# Nanobody design against an HxlR family transcriptional regulator

The target was an HxlR family transcriptional regulator from Bacteroidota.

Target sequence: MYIPKIEKHYDCGIKVTMDIIGGKWKPCIINNIYKGIKRPSDLQRAIPYASRRSLNTQLSELIEHGVIQKKVYPVLPLKVEYELTEFGNCLLPLTLHMEQWGNEHKDQFFAMLDGNAVLKED

Starting nanobody sequence: EVQLVESGGGLVQPGGSLRLSCAASGFTDSDFDVIGWVRRAPGKGEELVAYIFYDEGETDYADSVKGRFTISADISKNTAYLQMNSLRVEDTAVYYCAKHDLFTRDGTTHWGQGTLVTVSS

In silico complex, binder last:
Amino acid sequence: MYIPKIEKHYDCGIKVTMDIIGGKWKPCIINNIYKGIKRPSDLQRAIPYASRRSLNTQLSELIEHGVIQKKVYPVLPLKVEYELTEFGNCLLPLTLHMEQWGNEHKDQFFAMLDGNAVLKED
Amino acid sequence: EVQLVESGGGLVQPGGSLRLSCAASGFTDSDFDVIGWVRRAPGKGEELVAYIFYDEGETDYADSVKGRFTISADISKNTAYLQMNSLRVEDTAVYYCAKHDLFTRDGTTHWGQGTLVTVSS
């Protein structure tokens, strides 16, 4: 079995991209915010497999990296929404393409995984 | 049985100071993302006075109290504090501690019973 080893190097533009959006849920978060899913509760519902802690941590990292910003509305009950920054909007062509590619190939990938697990099924 | 207990209210003269505390009990983790203080003055609606986010420690204040009030939290004690300086008569209100859970459907707020602050000569 071939397992690629990921090496850090300074001449790789993909490394820069992964430093910004690397994380299990970050591209999903970006795309959902673009689609108008901006409140923490709505994002959790859109990404149900993400733990609350993981989702909150990755939102905070996206803010730190300047990709999204948090808007707080001082109403009762308190309302919080996330928005893409200008820099975050520059990332959309990439993250939307990642989603499109994944959707187009997920059935093929899952079929391959099922094939690899054939010995466990009778 | 989440409980929020405010303390530190009382009578104080204009220009004085008070420190409110909000102790939380009945839960074992930081499920709430934001702790805040809401006040209700006679004849007025509710005003969100100050809030602090657990994850990054970000704070903000109503314009009416900026520069005079400071919110802080001790996460290890599940306690939030509101330091109120340079108090004015218009700060007279019942002050409620509120913990906000932003990740549940529609958001959930847990309220304390309130503590009365009276600013008068």
């Amino acid at each position: 079995m071939y397992i690629p080893k990921i090496e850090k190097h300074y001449d790789c533009g993909i490394k820069v991209t992964m430093d910004i959006i690397g994380g299990k849920w970050k591209p999903c978060i970006i795309n959902n915010i673009y689609k108008g899913i901006k409140r923490p509760s709505d994002l959790q519902r859109a990404i149900p497999y993400a733990s609350r802690r993981s989702l909150n941590t990755q939102l905070s990292e996206l803010i730190e990296h300047g990709v999204i910003q948090k808007k707080v509305y001082p109403v009762l009950p308190l309302k919080v929404e996330y928005e893409l920054t200008e820099f975050g909007n520059c990332l959309l062509p990439l993250t939307l393409h990642m989603e499109q590619w994944g959707n187009e190939h997920k059935d093929q990938f899952f079929a391959m995984l099922d094939g690899n697990a054939v010995l466990k099924e009778d | 049985e989440v409980q929020l207990v405010e303390s530190g209210g009382g009578l104080v003269q204009p220009g004085g100071s008070l420190r409110l505390s909000c102790a939380a009990s009945g839960f074992t983790d930081s499920d709430f993302d934001v702790i805040g203080w809401v006040r209700r003055a006679p004849g007025k609606g509710e005003e969100l006075v100050a809030y602090i986010f657990y994850d990054e420690g970000e704070t903000d204040y109503a314009d009416s109290v900026k520069g005079r009030f400071t919110i802080s939290a001790d996460i290890s004690k599940n306690t939030a504090y509101l330091q109120m300086n340079s108090l004015r008569v218009e700060d007279t209100a019942v002050y409620y501690c509120a913990k906000h859970d932003l990740f549940t459907r529609d958001g959930t707020t847990h309220w304390g019973q309130g503590t009365l602050v009276t600013v008068s000569s």

Every structure and binding outcome described here was predicted by computation, and none was measured.

## CDR3 and CDR2 at the target's helices and strands

Carrying E56D+F103Y+G107D, the binder was predicted to bind more strongly than the starting design. In CDR3, Tyr103 kept the phenylalanine's packing against target Pro40, Arg52, Leu55 and Asn56 and added a hydrogen bond to Asn56. Asp107 reached target Pro77, where glycine had made no lasting contact, and CDR2 Asp56 preserved the salt bridge to target Lys70. The additions apparently outweighed losses elsewhere, including binder Asp33's salt bridge to target Arg52. This mutant became the running best.

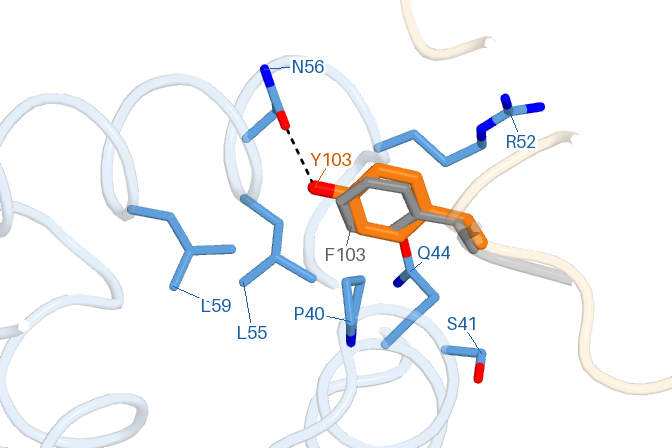
F103Y, with the old side chain in gray, the new one in orange and target residues, including Pro40, Arg52, Leu55 and Asn56, in blue. Only one of the repeated predictions is pictured each time, with dashes for its possible hydrogen bonds; only those that persist from model to model count as bonds in the text.

Predicted binding after F53R+E58R was greatly reduced. In CDR2, Phe53 had rested on target Val72 and Val80, and Glu58 had paired with target Lys70. The mutant could not be placed reliably, but arginines would plausibly suit neither the hydrophobic valines nor the positive lysine.

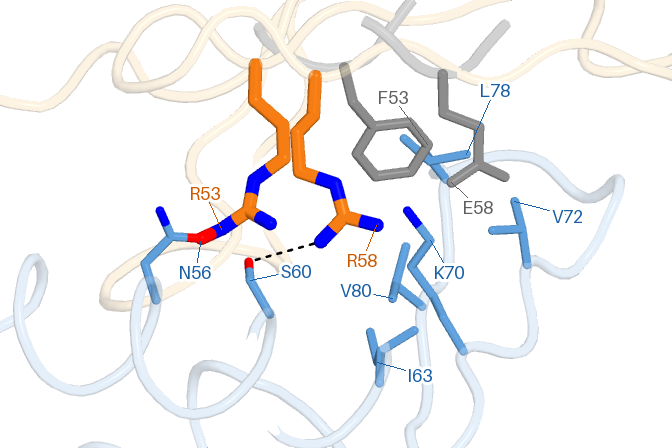
F53R+E58R beside target Lys70, Val72 and Val80.

Following D31S+F53I, the modelled complex showed impaired binding. CDR1 Ser31 replaced a salt bridge to target Arg53 with a hydrogen bond. Binder Ile53 lost the ring's contacts with target Val72 and Val80 and only grazed Lys70. Hydrophobicity without a ring's reach may be insufficient here, although the edits were not separated.

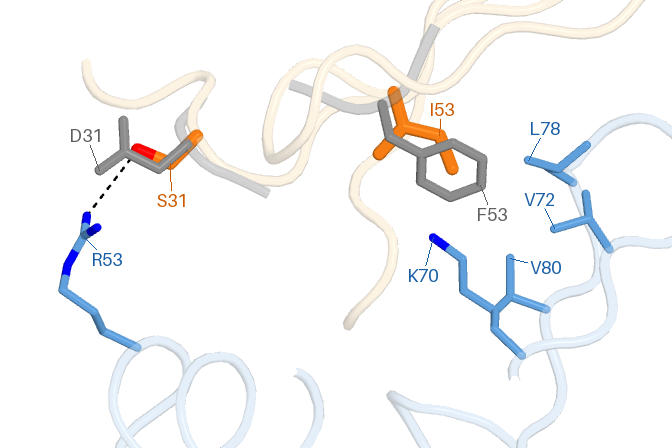
D31S+F53I with target Arg53, Lys70, Val72 and Val80.

What Y51G+Y103E did to computed binding was reduce it sharply. Binder Tyr51 had covered target Val72 and Leu78, while Tyr103 had nestled against the target's helices. No dependable arrangement emerged for the mutant. Removing both rings probably cost too much packing, since glycine has no side chain and glutamate is costly to bury.

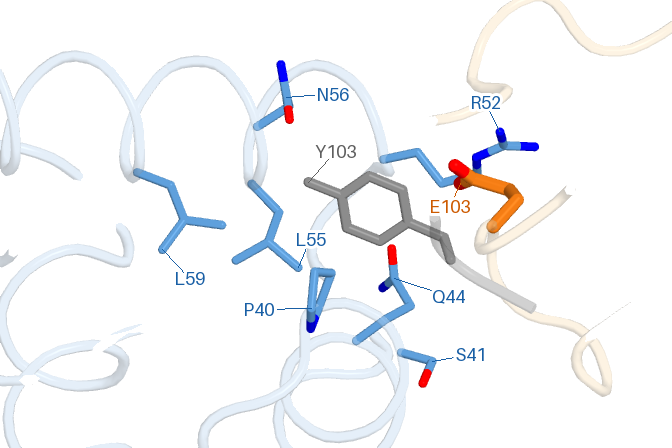
Y103E, laid onto the earlier design's pose, among target Pro40, Arg52, Leu55 and Asn56.

## The loops around target Arg52, Arg53 and Asn56

D31T+F32Q+T104V+T109I was predicted to be unfavorable for binding. In CDR1, Thr31 gave up the salt bridge to target Arg53. Phe32 had lain against target Arg52, Arg53 and Asn56, whereas Gln32 packed and hydrogen-bonded with Asn56 alone. In CDR3, Val104 stayed as marginal to target Ser41 as threonine had been, and Ile109 turned a faint contact into packing with target Leu76 and Pro77. That gain seemingly did not offset the CDR1 losses.

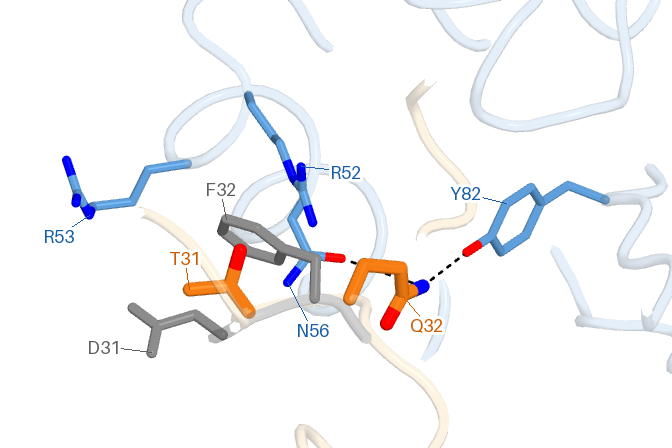
D31T+F32Q facing target Arg52, Arg53 and Asn56.

As for F53V+E58S+Y103W+R105E, this mutant was expected to bind far more loosely than the running best. The edits replaced the binder's ring on target Val72 and Val80, its acid at Lys70 and its hydrogen-bonding tyrosine at Asn56. They also removed binder Arg105, which had bridged to target Asp42 while lying against the like-charged Arg45. With no trustworthy model of the complex, the loss could not be assigned to any one edit.

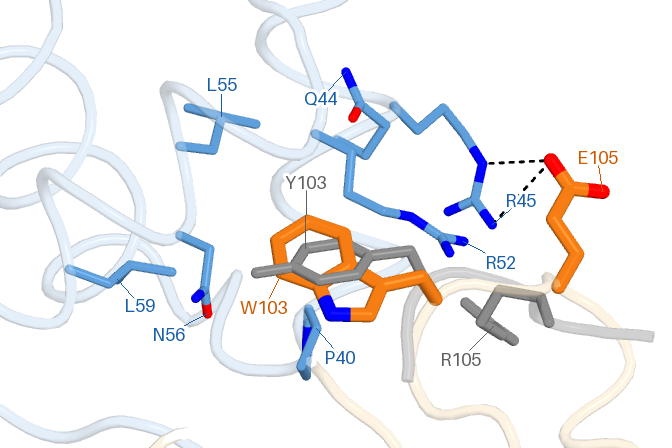
Y103W+R105E near target Pro40, Arg45, Arg52 and Asn56.

Carrying D55W+T104V, the nanobody was predicted to be a stronger binder than the running best. CDR2 Asp55 had offered only a hydrogen bond to target Asn56. Trp55 spread across target Arg53, Asn56 and Thr57 and hydrogen-bonded to Ser60, as suits a broad ring with its own donor. Binder Val104 still only brushed target Ser41, and binder Asp56 lost its salt bridge to target Lys70. The contacts suggested tryptophan as the cause, but it was not tested alone. Both edits were carried forward.

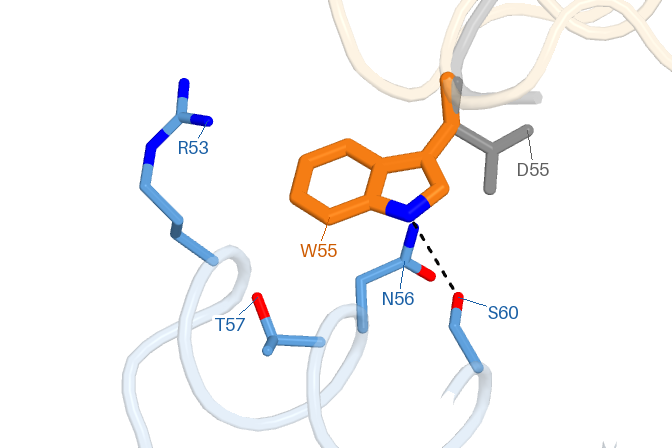
D55W alongside target Arg53, Asn56, Thr57 and Ser60.

Modelled binding after F32K+Y103N fell steeply. Binder Phe32 had leaned on target Arg52, Arg53 and Asn56, and Tyr103's packing by now extended to target Gln44. The mutant had no convincing placement. Lysine may have been repelled by the arginines, and asparagine was probably too short to fill the tyrosine's space.

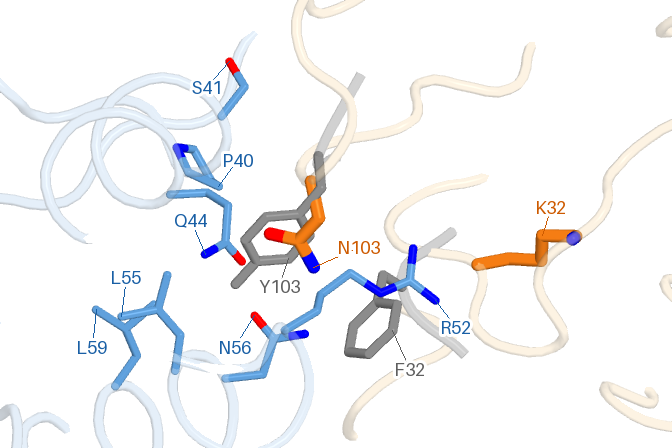
F32K+Y103N with target Pro40, Gln44, Arg52 and Asn56.

Following Y51L+E58Y+Y103V, the complex showed severely impaired binding in the prediction. Binder Leu51 kept target Leu78 but lost Val72, and Tyr58 exchanged a salt bridge for packing against target Lys70 and Val72. Binder Val103 reached only target Gln44 and Arg52, giving up Pro40, Leu55 and Asn56. Salt bridges returned at binder Asp33 and Asp56, while Asp31 and Phe32 lost target Arg53, which suggested a shifted and poorer fit.

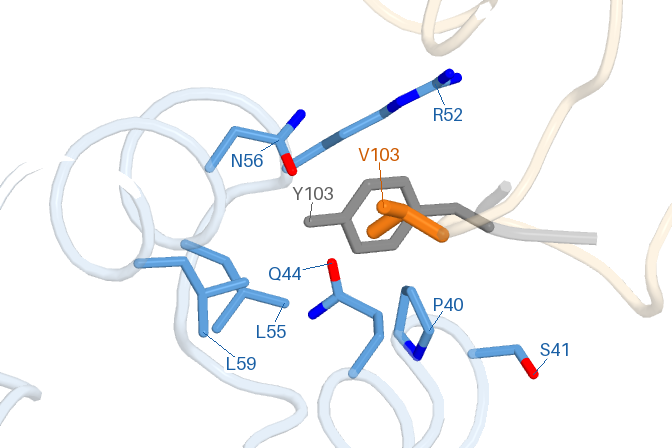
Y103V among target Pro40, Gln44, Arg52, Leu55 and Asn56.

The predicted effect of F32D+W55Y+R105H was to reduce binding greatly. Binder Asp32 only skimmed target Arg52 and Asn56, where phenylalanine had packed. Tyr55 kept target Asn56 and hydrogen-bonded to Thr57, but lacked the tryptophan's reach to Arg53 and Ser60. Binder His105 removed the like charge beside target Arg45 along with the packing there. Any relief from repulsion appeared small next to the lost surface.

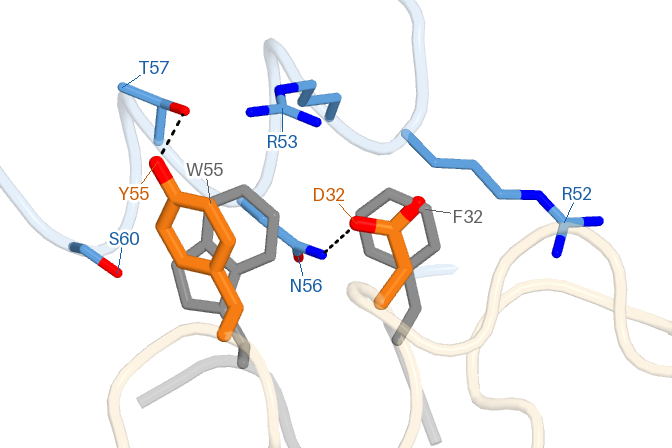
F32D+W55Y beside target Arg52, Arg53, Asn56, Thr57 and Ser60.

## CDR3 between target Arg45 and the Pro77 loop

H100N+V104S+R105E+T109V was computed to be favorable for binding. Binder Glu105 formed a salt bridge with target Arg45, turning a like-charge pairing into an attraction. Binder His100 had scarcely met target Leu78, whereas Asn100 hydrogen-bonded to its backbone and packed against Pro77. Val109 also settled onto target Pro77, while Ser104 remained at the fringe of target Ser41. Elsewhere, binder Asp107 gained a salt bridge to target Lys79, and Leu102 lost target Pro40. The charge reversal and the closer fit to the loop may both have helped, and this mutant became the running best.

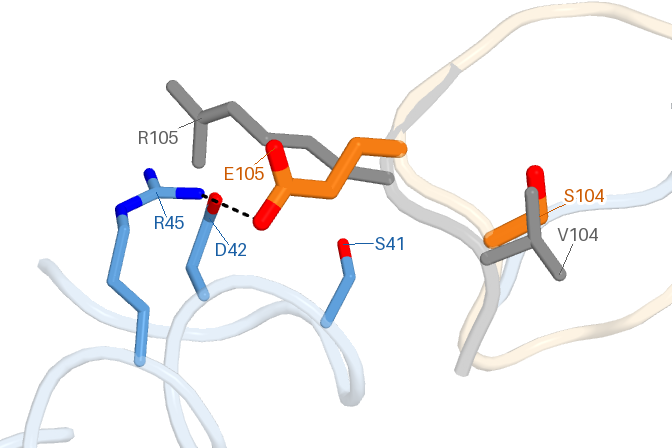
V104S+R105E near target Ser41, Asp42 and Arg45.

With W55D+D101E+Y103S+E105T, the binder was expected to hold the target far more loosely. The edits stripped the Trp55 and Tyr103 rings from the target's helices, removed the acid paired with target Arg45 and lengthened the one paired with Arg52. No reliable complex was obtained, so lost packing and charge pairing could only be inferred as the causes.

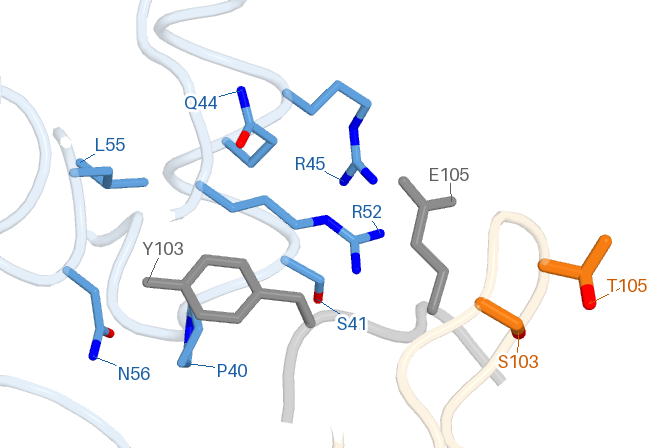
Y103S+E105T, laid onto the earlier design's pose, with target Pro40, Arg45, Arg52 and Asn56.

## CDR1 and CDR3 around target Arg52 and Leu78

Carrying D31L+F32S+V34A, the binder was predicted to be about level with the running best, which was retained. Leu31 lost the salt bridge to target Arg53, and Ser32 kept only glancing contact with target Arg52 and Asn56. Ala34 met target Leu78 as valine had. Small gains elsewhere, such as a hydrogen bond from binder Trp55 to the backbone of target Asn56, did not clearly explain why the losses cost so little.

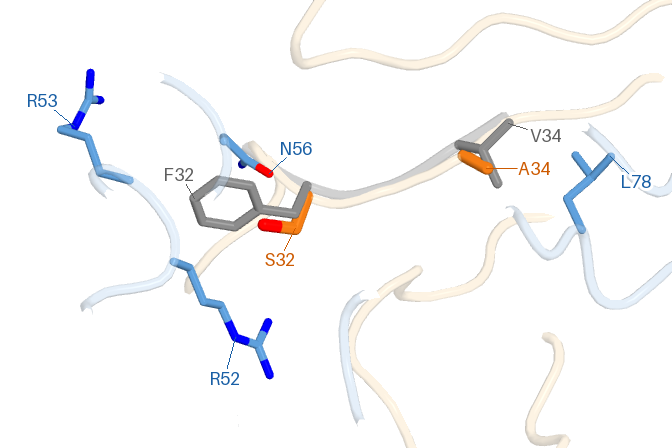
F32S+V34A with target Arg52, Arg53, Asn56 and Leu78.

Computed binding after D29F+F32S+V34A was essentially unchanged, and the edits were not kept. Binder Asp29 had hardly reached target Arg52, and Phe29 made no persistent contact. Ser32 this time hydrogen-bonded to target Arg52, and Ala34 stayed on target Leu78. The Phe32 ring thus looked dispensable in this background, so its loss alone need not have explained the earlier setbacks.

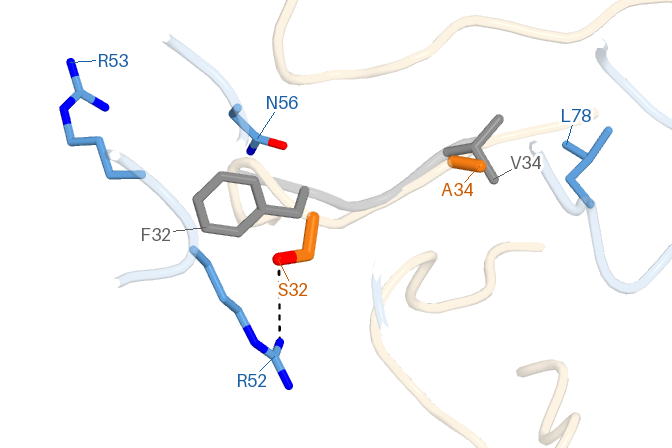
F32S+V34A in the mutant carrying D29F, beside target Arg52, Arg53, Asn56 and Leu78.

Following D56Y+A98S+Y103R+D107I, predicted binding was heavily impaired. Binder Asp56 and Ala98 had been peripheral, but Asp107 had engaged target Pro77 and Lys79, and Tyr103 had packed against the helices. The mutant could not be positioned with confidence. Isoleucine cannot form a salt bridge, and an arginine beside target Arg52 was plausibly repelled.

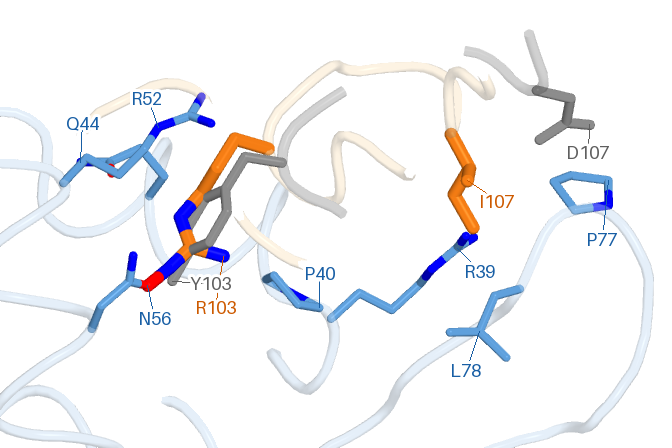
Y103R+D107I with target Pro40, Arg52, Asn56 and Pro77.

## The whole interface

The best design combined D55W+E56D+H100N+F103Y+T104S+R105E+G107D+T109V. It was predicted to bind far better than the starting nanobody, with a confidently modelled interface.

Final sequence: EVQLVESGGGLVQPGGSLRLSCAASGFTDSDFDVIGWVRRAPGKGEELVAYIFYWDGETDYADSVKGRFTISADISKNTAYLQMNSLRVEDTAVYYCAKNDLYSEDDTVHWGQGTLVTVSS

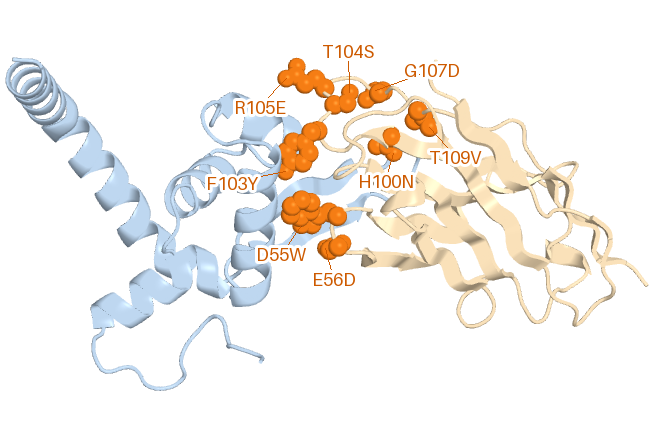
The final complex, with the target in pale blue, the binder in pale orange and side chains that differ from the start as orange spheres.

The predictions favored aromatic side chains at the heart of the interface, though no edit was tested alone. Binder Tyr103 and Trp55 combined broad packing on the helices with hydrogen bonds to target Asn56 and Ser60, respectively. Binder Tyr51 and Phe53 covered the hydrophobic patch of target Val72, Leu78 and Val80. Compact Asn100 and Val109 fitted the target's Pro77 loop, supported by framework Val38, Leu48 and Trp111.

Around this core, the predictions favored acids facing the target's basic residues: binder Glu58 at Lys70, Asp101 at Arg52, Glu105 at Arg45 and Asp107 at Lys79. CDR1 was more forgiving, tolerating serine at 32 with alanine at 34, even without Asp31's salt bridge.

The changes to avoid, on these predictions, were removing the rings at binder positions 51 and 53, shrinking Trp55 and placing positive charges near the target's arginines and lysines. Above all, they favored keeping Tyr103: every mutant that replaced it, even with tryptophan, was predicted to bind far more weakly.